Mutating an antibody Fv against a bacterial phosphohexomutase C-terminal domain

The target was a bacterial alpha-D-phosphohexomutase C-terminal domain-containing protein, and the binder an antibody Fv. The structures and binding effects described here came from prediction, and none was measured.

Target sequence: MTAKLGNPIYQRIDAPATPEQKDRLKKLSPDDVTATTLAGDAITAKLTKAPGNQAAIGGLKVTTAEGWFAARPSGTENVYKIYAESFKDEAHLQAIFTEAEAIVTSALG

Starting design: VH: QVQLVQSGAEVKKPGASVKVSCKASGYSFTGDSINWVRQAPGQGLEWMGLIRPDKGSANYAQKLQGRVTMTTDTSTSTAYMELRSLRSDDTAVYYCARYDYDSDTTYWGQGTLVTVSS VL: DIQMTQSPSSLSASVGDRVTITCKASQNTFYNVGWYQQKPGKAPKRLIYSAFILQSGVPSRFSGSGSGTEFTLTISNLQPEDFATYYCQQYFLYSYTFGQGTKLEIK

The predicted pose of the binder on its target:
């Protein structure tokens, strides 16, 4: 439960992506992500593989103590999807989405 | 086949309440939110609020906060919208709608006319 | 709630024309804007979601663009069946609001 982390808010956006960008997103490594903070909080993990079995997750997940985002290519549309949750409030979730789009765009080069 | 079937038209007096039902079939009822949208005669669409069946939580349009309640009954796959303290300007067609993020498809009920008159 | 300001409120055009309808959001909606078509006596039908993604089965003469706070629906090669009222809708953060609508009349 997230009672000590405020009001958790979960949402998705679709951002434009070419087929080439989608392929690169599927193949990112954590080292391609140079950011150290997300929405004012220290990044605690940068994942491209599932922690339990090291299987590729087909995208990027970035976590902090106060929220997270995950970016994955769409299988059918020229978009990638960003999923995010904030354990604080709506303004914090908006900051997560803004920075997530920037982080992914930078990592895709 | 996804369907949203709404209760029939209602005539109410000012000060009364109305409760419109929206029965869902053809999909998992708990997966996506149910939105309520109304349209007064000759006017545009007005979002009233939504309810998430899996969480039982609702978000209401600021203008309607305090007068509207949205609920679900997952055992019958039915969503409800209750509007209280009715006024003549609440006369409208009331729609339920489902926005399915996974299939990127929208489904609308047939609409329920609510007429508020003395 | 995020306010959506739609313009124009009405317009007239001929078959074959290109028309443009605009929405402005009071806050950043990223790409979470849809465009709906409504014909008299019918429930609305979504044409576009995520600002620019065409709904399946919708003719390619419809297109959407924009992000953040400004969004545009364009109808090229206007057809008689395109006579309708059009609405933008933002659907960010569980507070979904419509623009006031644009009535498109075919000359």
């Amino acid at each position: 439960m997230t009672a000590k982390l405020g009001n958790p808010i979960y949402q998705r956006i679709d951002a434009p992506a070419t087929p080439e960008q989608k392929d690169r997103l599927k193949k990112l490594s954590p080292d391609d992500v140079t950011a150290t903070t997300l929405a004012g909080d220290a990044i605690t993990a940068k994942l491209t593989k599932a922690p339990g079995n090291q299987a590729a997750i087909g995208g990027l997940k970035v976590t902090t103590a106060e929220g997270w985002f995950a970016a994955r290519p769409s299988g059918t549309e020229n978009v990638y999807k960003i999923y995010a949750e904030s354990f604080k409030d709506e303004a914090h979730l908006q900051a997560i989405f803004t920075e997530a789009e920037a982080i992914v765009t930078s990592a895709l080069g | 086949q996804v369907q949203l079937v709404q209760s029939g038209a209602e005539v109410k007096k000012p000060g009364a309440s109305v409760k419109v039902s929206c029965k869902a079939s053809g999909y998992s009822f708990t997966g996506d939110s149910i939105n309520w949208v109304r349209q007064a005669p000759g006017q545009g669409l007005e979002w009233m609020g939504l309810i998430r069946p899996d969480k039982g939580s609702a978000n209401y349009a600021q203008k309607l906060q305090g007068r509207v309640t949205m609920t679900t009954d997952t055992s019958t796959s039915t969503a409800y919208m209750e509007l209280r303290s009715l006024r003549s300007d609440d006369t409208a067609v009331y729609y339920c709608a489902r926005y399915d993020y996974d299939s990127d498809t929208t489904y609308w009920g047939q609409g329920t006319l609510v007429t508020v008159s003395s | 709630d995020i306010q959506m300001t739609q313009s124009p409120s009405s317009l007239s055009a001929s078959v074959g024309d290109r028309v443009t309808i605009t929405c402005k959001a009071s806050q950043n909606t990223f790409y979470n804007v849809g465009w709906y078509q409504q014909k008299p006596g019918k429930a609305p039908k979504r044409l576009i979601y995520s600002a620019f993604i065409l709904q399946s089965g919708v003719p390619s003469r419809f297109s959407g663009s924009g992000s953040g706070t400004e969004f545009t629906l364009t109808i090229s090669n206007l057809q008689p069946e395109d006579f309708a009222t059009y609405y933008c809708q933002q659907y960010f953060l569980y507070s979904y609001t419509f623009g006031q609508g644009t009535k498109l009349e075919i000359k």

Numbering is sequential along each chain. Binder residues are marked VH or VL, and unmarked residues are the target's.

The starting design lay across a target strand, Q11 to P16, and the helix beside it. VL F30 and VL F92 packed between the two, against I13 and F97, while VL L93 met the helix at E90 and L93. Along the strand, VL N32 hydrogen-bonded to the R12 backbone, VL S50 hydrogen-bonded to D14, and VL Y31 covered D14 to P16. VL F52 and VL I53 reached V79, and VH Y101 and VH D104 engaged R12. Each mutant was made from the best design so far, the parent sequence.

Mutant 1. Under VH S28T and VL N32T, predicted affinity held steady. VH position 28, in CDR-H1, made no steady contact either way. In CDR-L1, threonine still packed on I13 but lost the asparagine's hydrogen bond to the R12 backbone, which therefore seemed dispensable. The parent sequence was kept.

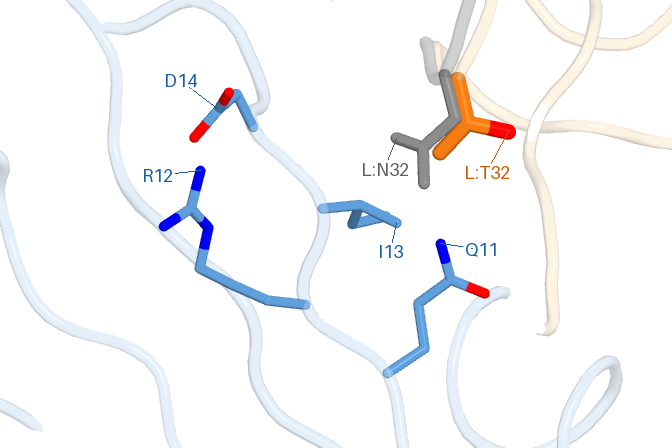
VL N32T near target Q11 to D14, with the old side chain gray, the new one orange and target residues blue. Each close-up shows one of several predicted models, with close polar atoms joined by dashes; the text counts only contacts that most of the models share.

Mutant 2. Introduced into the binder, VH Y101G and VL N32S gave a predicted affinity that was conserved. Glycine gave up the CDR-H3 tyrosine's packing and backbone hydrogen bond with R12, and serine only grazed R12 and I13. The R12 salt bridge passed from VH D104 to VH D102, perhaps cushioning those losses. Neither mutation was adopted.

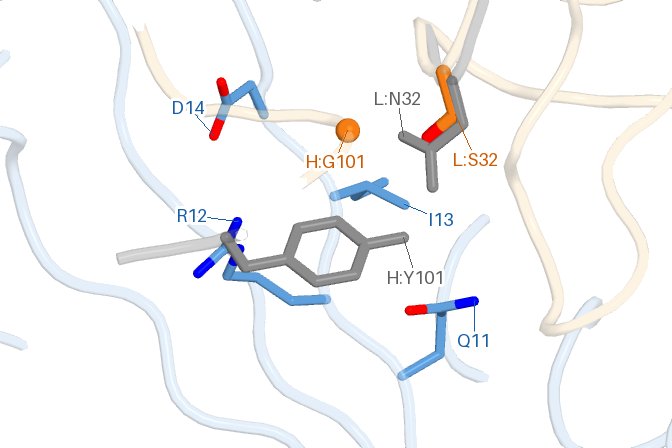
VL N32S and VH Y101G near target Q11 to D14.

Mutant 3. In the VL Y49H and VL I53W variant, modelled recognition was far poorer than in the parent sequence. The framework tyrosine had only brushed D14 and E77, while the CDR-L2 isoleucine had packed on E77 and V79. Tryptophan may have been too bulky there, but the mutant could not be placed reliably and was dropped.

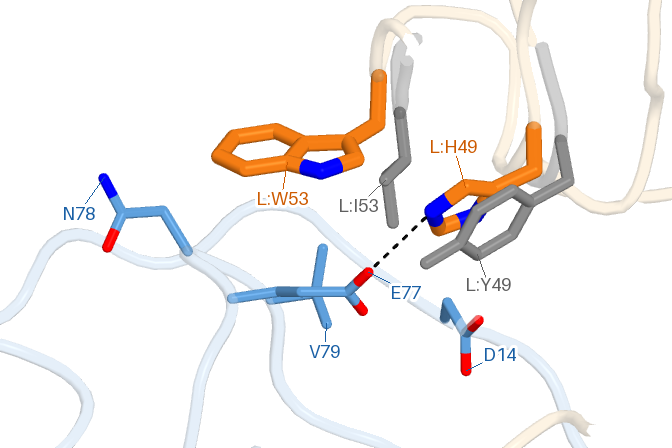
VL I53W and VL Y49H near target D14 and E77 to V79.

Mutant 4. The VL F52S and VL I53F variant was expected to bind much more weakly than the parent sequence. Its position on the target was uncertain. Serine removed the ring that had covered P16 and V79, and a ring one position along probably could not replace it. The pair was discarded.

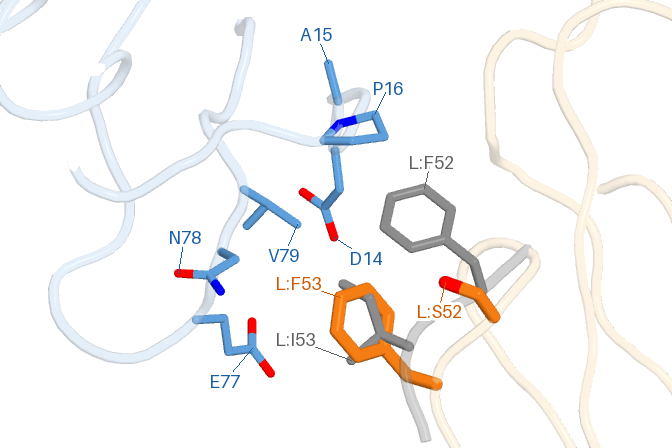
VL I53F and VL F52S near target D14 to P16 and E77 to V79.

Mutant 5. Under VL Y31V and VL F52L, predicted affinity fell sharply, and no dependable complex emerged. Both original rings had packed on P16, and the tyrosine had also hydrogen-bonded to E101. Aromatic faces stack well on proline, which smaller aliphatic groups may have failed to match. The parent sequence stood.

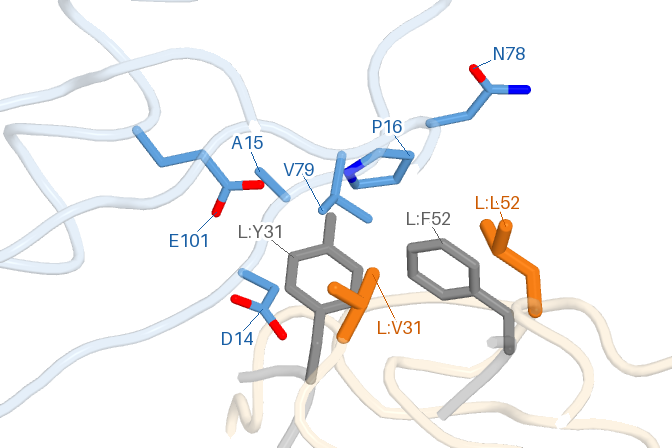
VL Y31V and VL F52L near target D14 to P16, V79 and E101.

Mutant 6. Introduced together, VL F30I and VL N32Y gave a predicted affinity that was severely compromised. The model found no convincing placement. Isoleucine may have underfilled the patch formed by I13, F97 and T98, or tyrosine may have crowded the strand where smaller residues had been tolerated. Neither was kept.

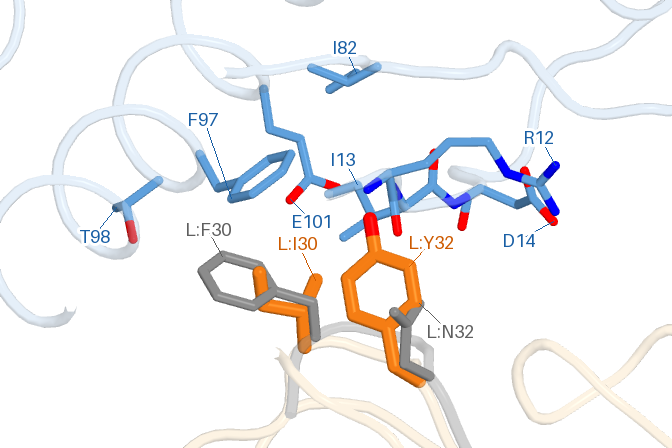
VL N32Y and VL F30I, laid onto the earlier design's pose, near target R12 to D14, F97 and T98.

Mutant 7. In the VH S28T and VL S95P variant, modelled recognition was improved over the parent sequence. Neither position contacted the target steadily, before or after. Elsewhere, VH D102 took over the R12 salt bridge and VL Y91 gained a backbone hydrogen bond to Q11, while VH Y101 and VL Y94 lost their hydrogen bonds. Proline may have settled CDR-L3 into a useful shape, though it was not tested alone. This became the parent sequence.

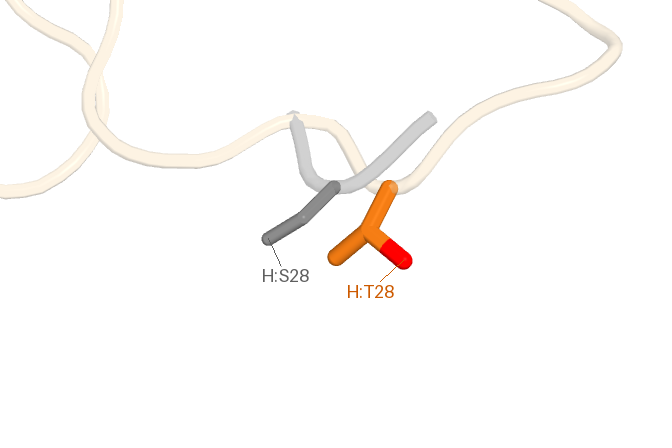
VH S28T, with the old binder laid onto the new pose and no target residue close enough to draw.

Mutant 8. The VL S50L and VL I53L variant was expected to bind far more weakly than the parent sequence. Leucine at VL position 50 could not supply serine's hydrogen bond to D14, and would have put a hydrocarbon against a carboxylate. The other mutation, beside E77 and V79, was conservative. No reliable structure showed which mattered, and both were dropped.

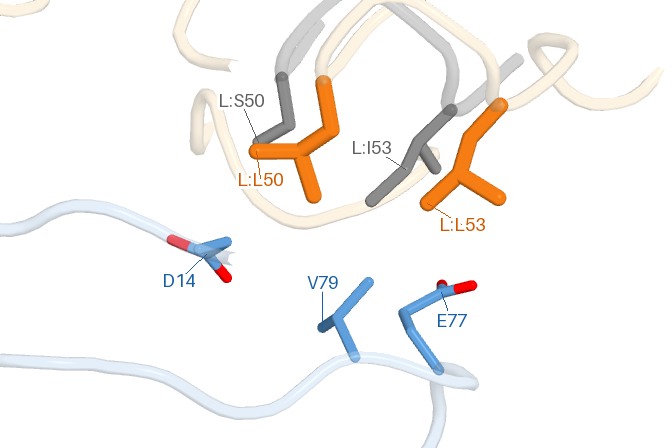
VL I53L and VL S50L near target D14, E77 and V79.

Mutant 9. Under VH Y101W and VL I53V, predicted affinity stayed about level. Where tyrosine had lost steady contact, tryptophan packed on Y10 to R12 and made a backbone hydrogen bond to R12. However, VH D102 lost its salt bridge, and the shorter valine kept E77 but let go of V79. Gains and losses may have cancelled, and the parent sequence remained.

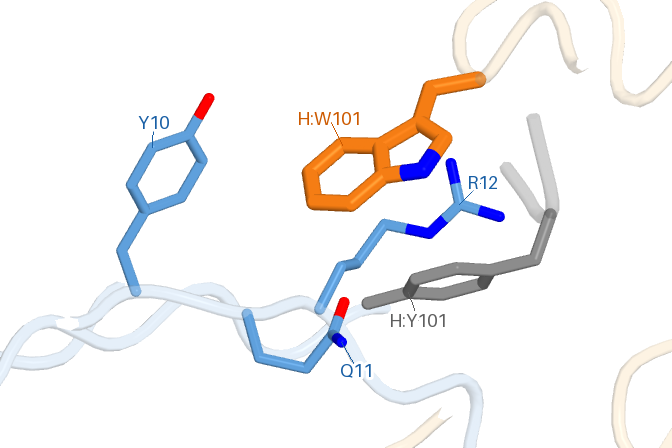
VH Y101W near target Y10 to R12, with the old binder laid onto the new pose.

Mutant 10. Introduced into the binder, VH Y101I and VL S50F gave a predicted affinity that was badly compromised. Isoleucine picked up packing on R12, and phenylalanine spread across R12 to D14, but the hydrogen bond to D14 disappeared. As in mutant 8, covering that carboxylate with a nonpolar group was a likely cost. The pair was rejected.

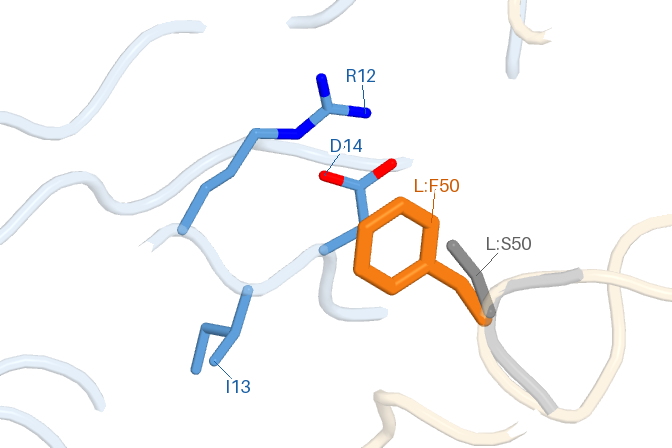
VL S50F near target R12 to D14.

Mutant 11. In the VH S33D and VL I53L variant, modelled recognition was better than in the parent sequence. VH position 33, in CDR-H1, had no steady contact as either residue. Leucine kept V79 and released E77, which gained a hydrogen bond from VL Y49, plausibly a better partner for an acid. The credit could not be divided, but the result pointed to VL S50L as the problem in mutant 8. Both mutations joined the parent sequence.

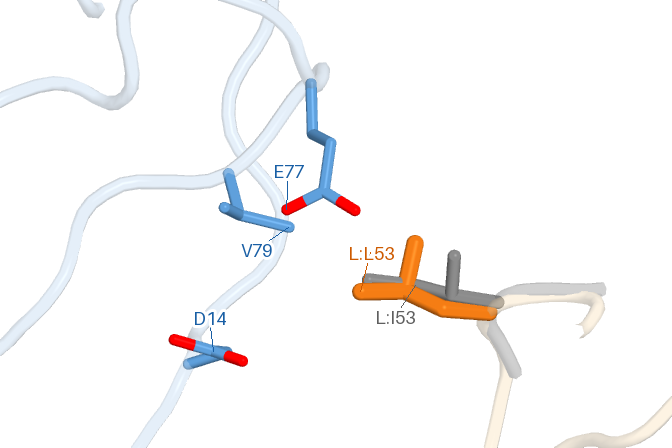
VL I53L near target D14, E77 and V79.

Mutant 12. The VL F52L and VL Y96A variant was expected to bind more weakly than the parent sequence. Leucine still touched P16 but no longer reached V79, and alanine removed a CDR-L3 hydrogen bond to Q11. Either loss could have been responsible, and neither mutation was retained.

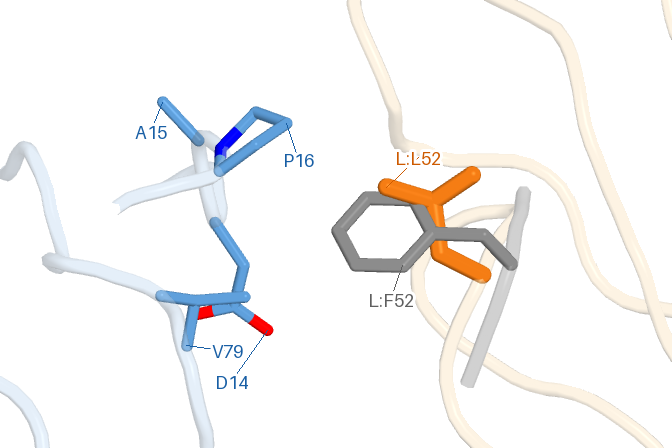
VL F52L near target D14 to P16 and V79.

Mutant 13. Under VH Y101P and VL L93Y, predicted affinity went down. Proline, like the tyrosine before it, hardly touched the target. The new VL tyrosine kept the packing on E90 and hydrogen-bonded to Q94, but VL Q27 and VL F92 lost their Q94 contacts, and VL Y96 its bond to Q11. The larger residue may have displaced its neighbours. The parent sequence was unchanged.

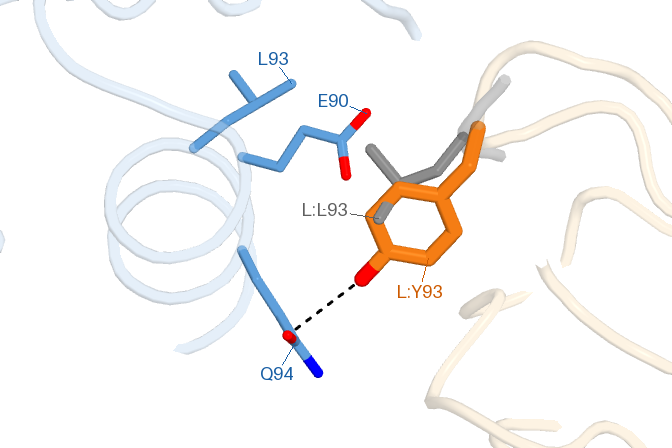
VL L93Y near target E90, L93 and Q94.

Mutant 14. Introduced together, VL F30Y and VL L53H gave a predicted affinity that was heavily compromised. Tyrosine still packed on I13 and F97 and added hydrogen bonds to the helix at Q94 and T98, while histidine traded V79 for E77. Burying a hydroxyl or losing the nonpolar V79 contact may have outweighed the new bonds. Both were discarded.

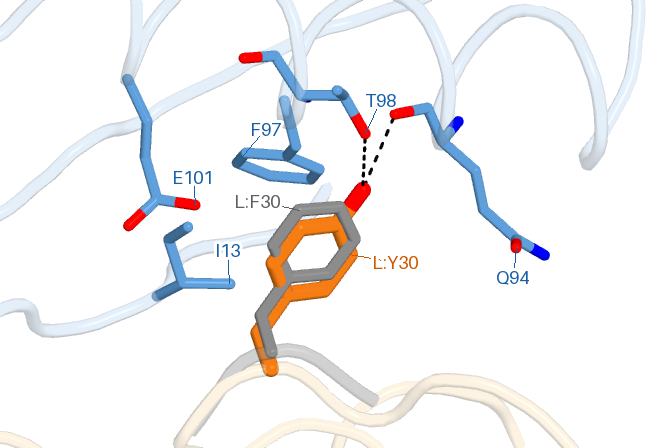
VL F30Y near target I13, Q94, F97, T98 and E101.

Mutant 15. In the VL F52Y and VL F92L variant, modelled recognition was much poorer than in the parent sequence. Tyrosine preserved the contacts with P16 and V79. Leucine kept the backbone hydrogen bond to Q11 but lost all the packing on Q11, I13, Q94 and F97, making it the likelier cause. The pair was not adopted.

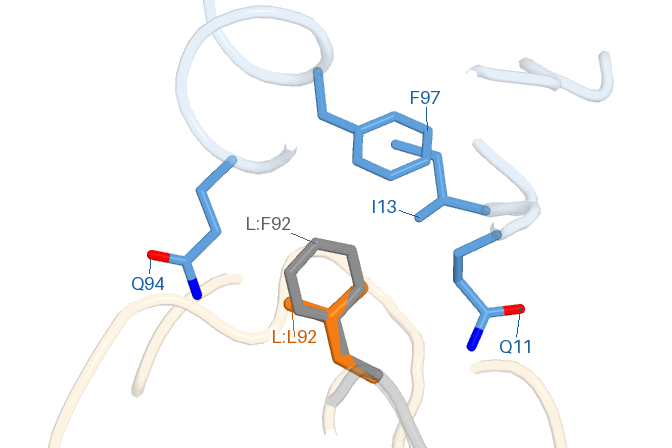
VL F92L near target Q11, I13, Q94 and F97.

The best design was mutant 11, carrying VH S28T, VH S33D, VL I53L and VL S95P. It was predicted to bind far better than the starting design, with a confidently modelled interface.

Final design: VH: QVQLVQSGAEVKKPGASVKVSCKASGYTFTGDDINWVRQAPGQGLEWMGLIRPDKGSANYAQKLQGRVTMTTDTSTSTAYMELRSLRSDDTAVYYCARYDYDSDTTYWGQGTLVTVSS VL: DIQMTQSPSSLSASVGDRVTITCKASQNTFYNVGWYQQKPGKAPKRLIYSAFLLQSGVPSRFSGSGSGTEFTLTISNLQPEDFATYYCQQYFLYPYTFGQGTKLEIK

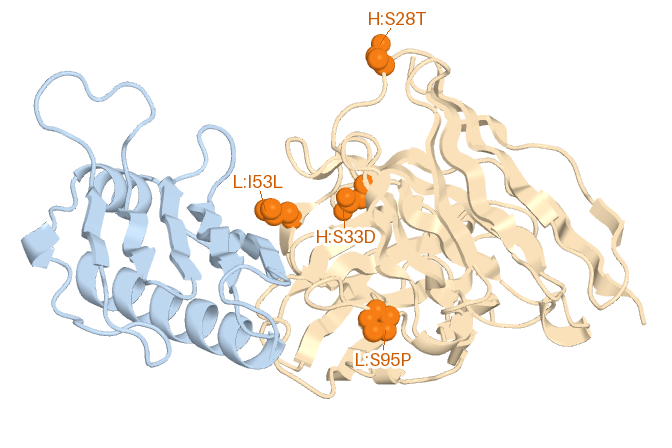
The whole final complex, with the target pale blue, the binder pale orange and side chains that differ from the start as orange spheres.

The predictions favored an interface carried by VL, though mutations always came in pairs, so each preference was an inference. The target's I13 and F97 suited phenylalanines at VL 30 and 92, and P16 suited aromatic rings at VL 31 and 52. D14 called for a small hydrogen-bond donor at VL 50. V79 suited leucine at VL 53, leaving E77 to VL Y49. CDR-L3 did best with proline at VL 95, leucine at VL 93 and tyrosine at VL 96 bonding to Q11. VH 101 tolerated both glycine and tryptophan, and the final design needed no salt bridge to R12. The changes to avoid were shrinking the VL aromatics, placing bulky or aromatic side chains at VL 32, 50 or 53, and trading established packing for extra hydrogen bonds to the helix.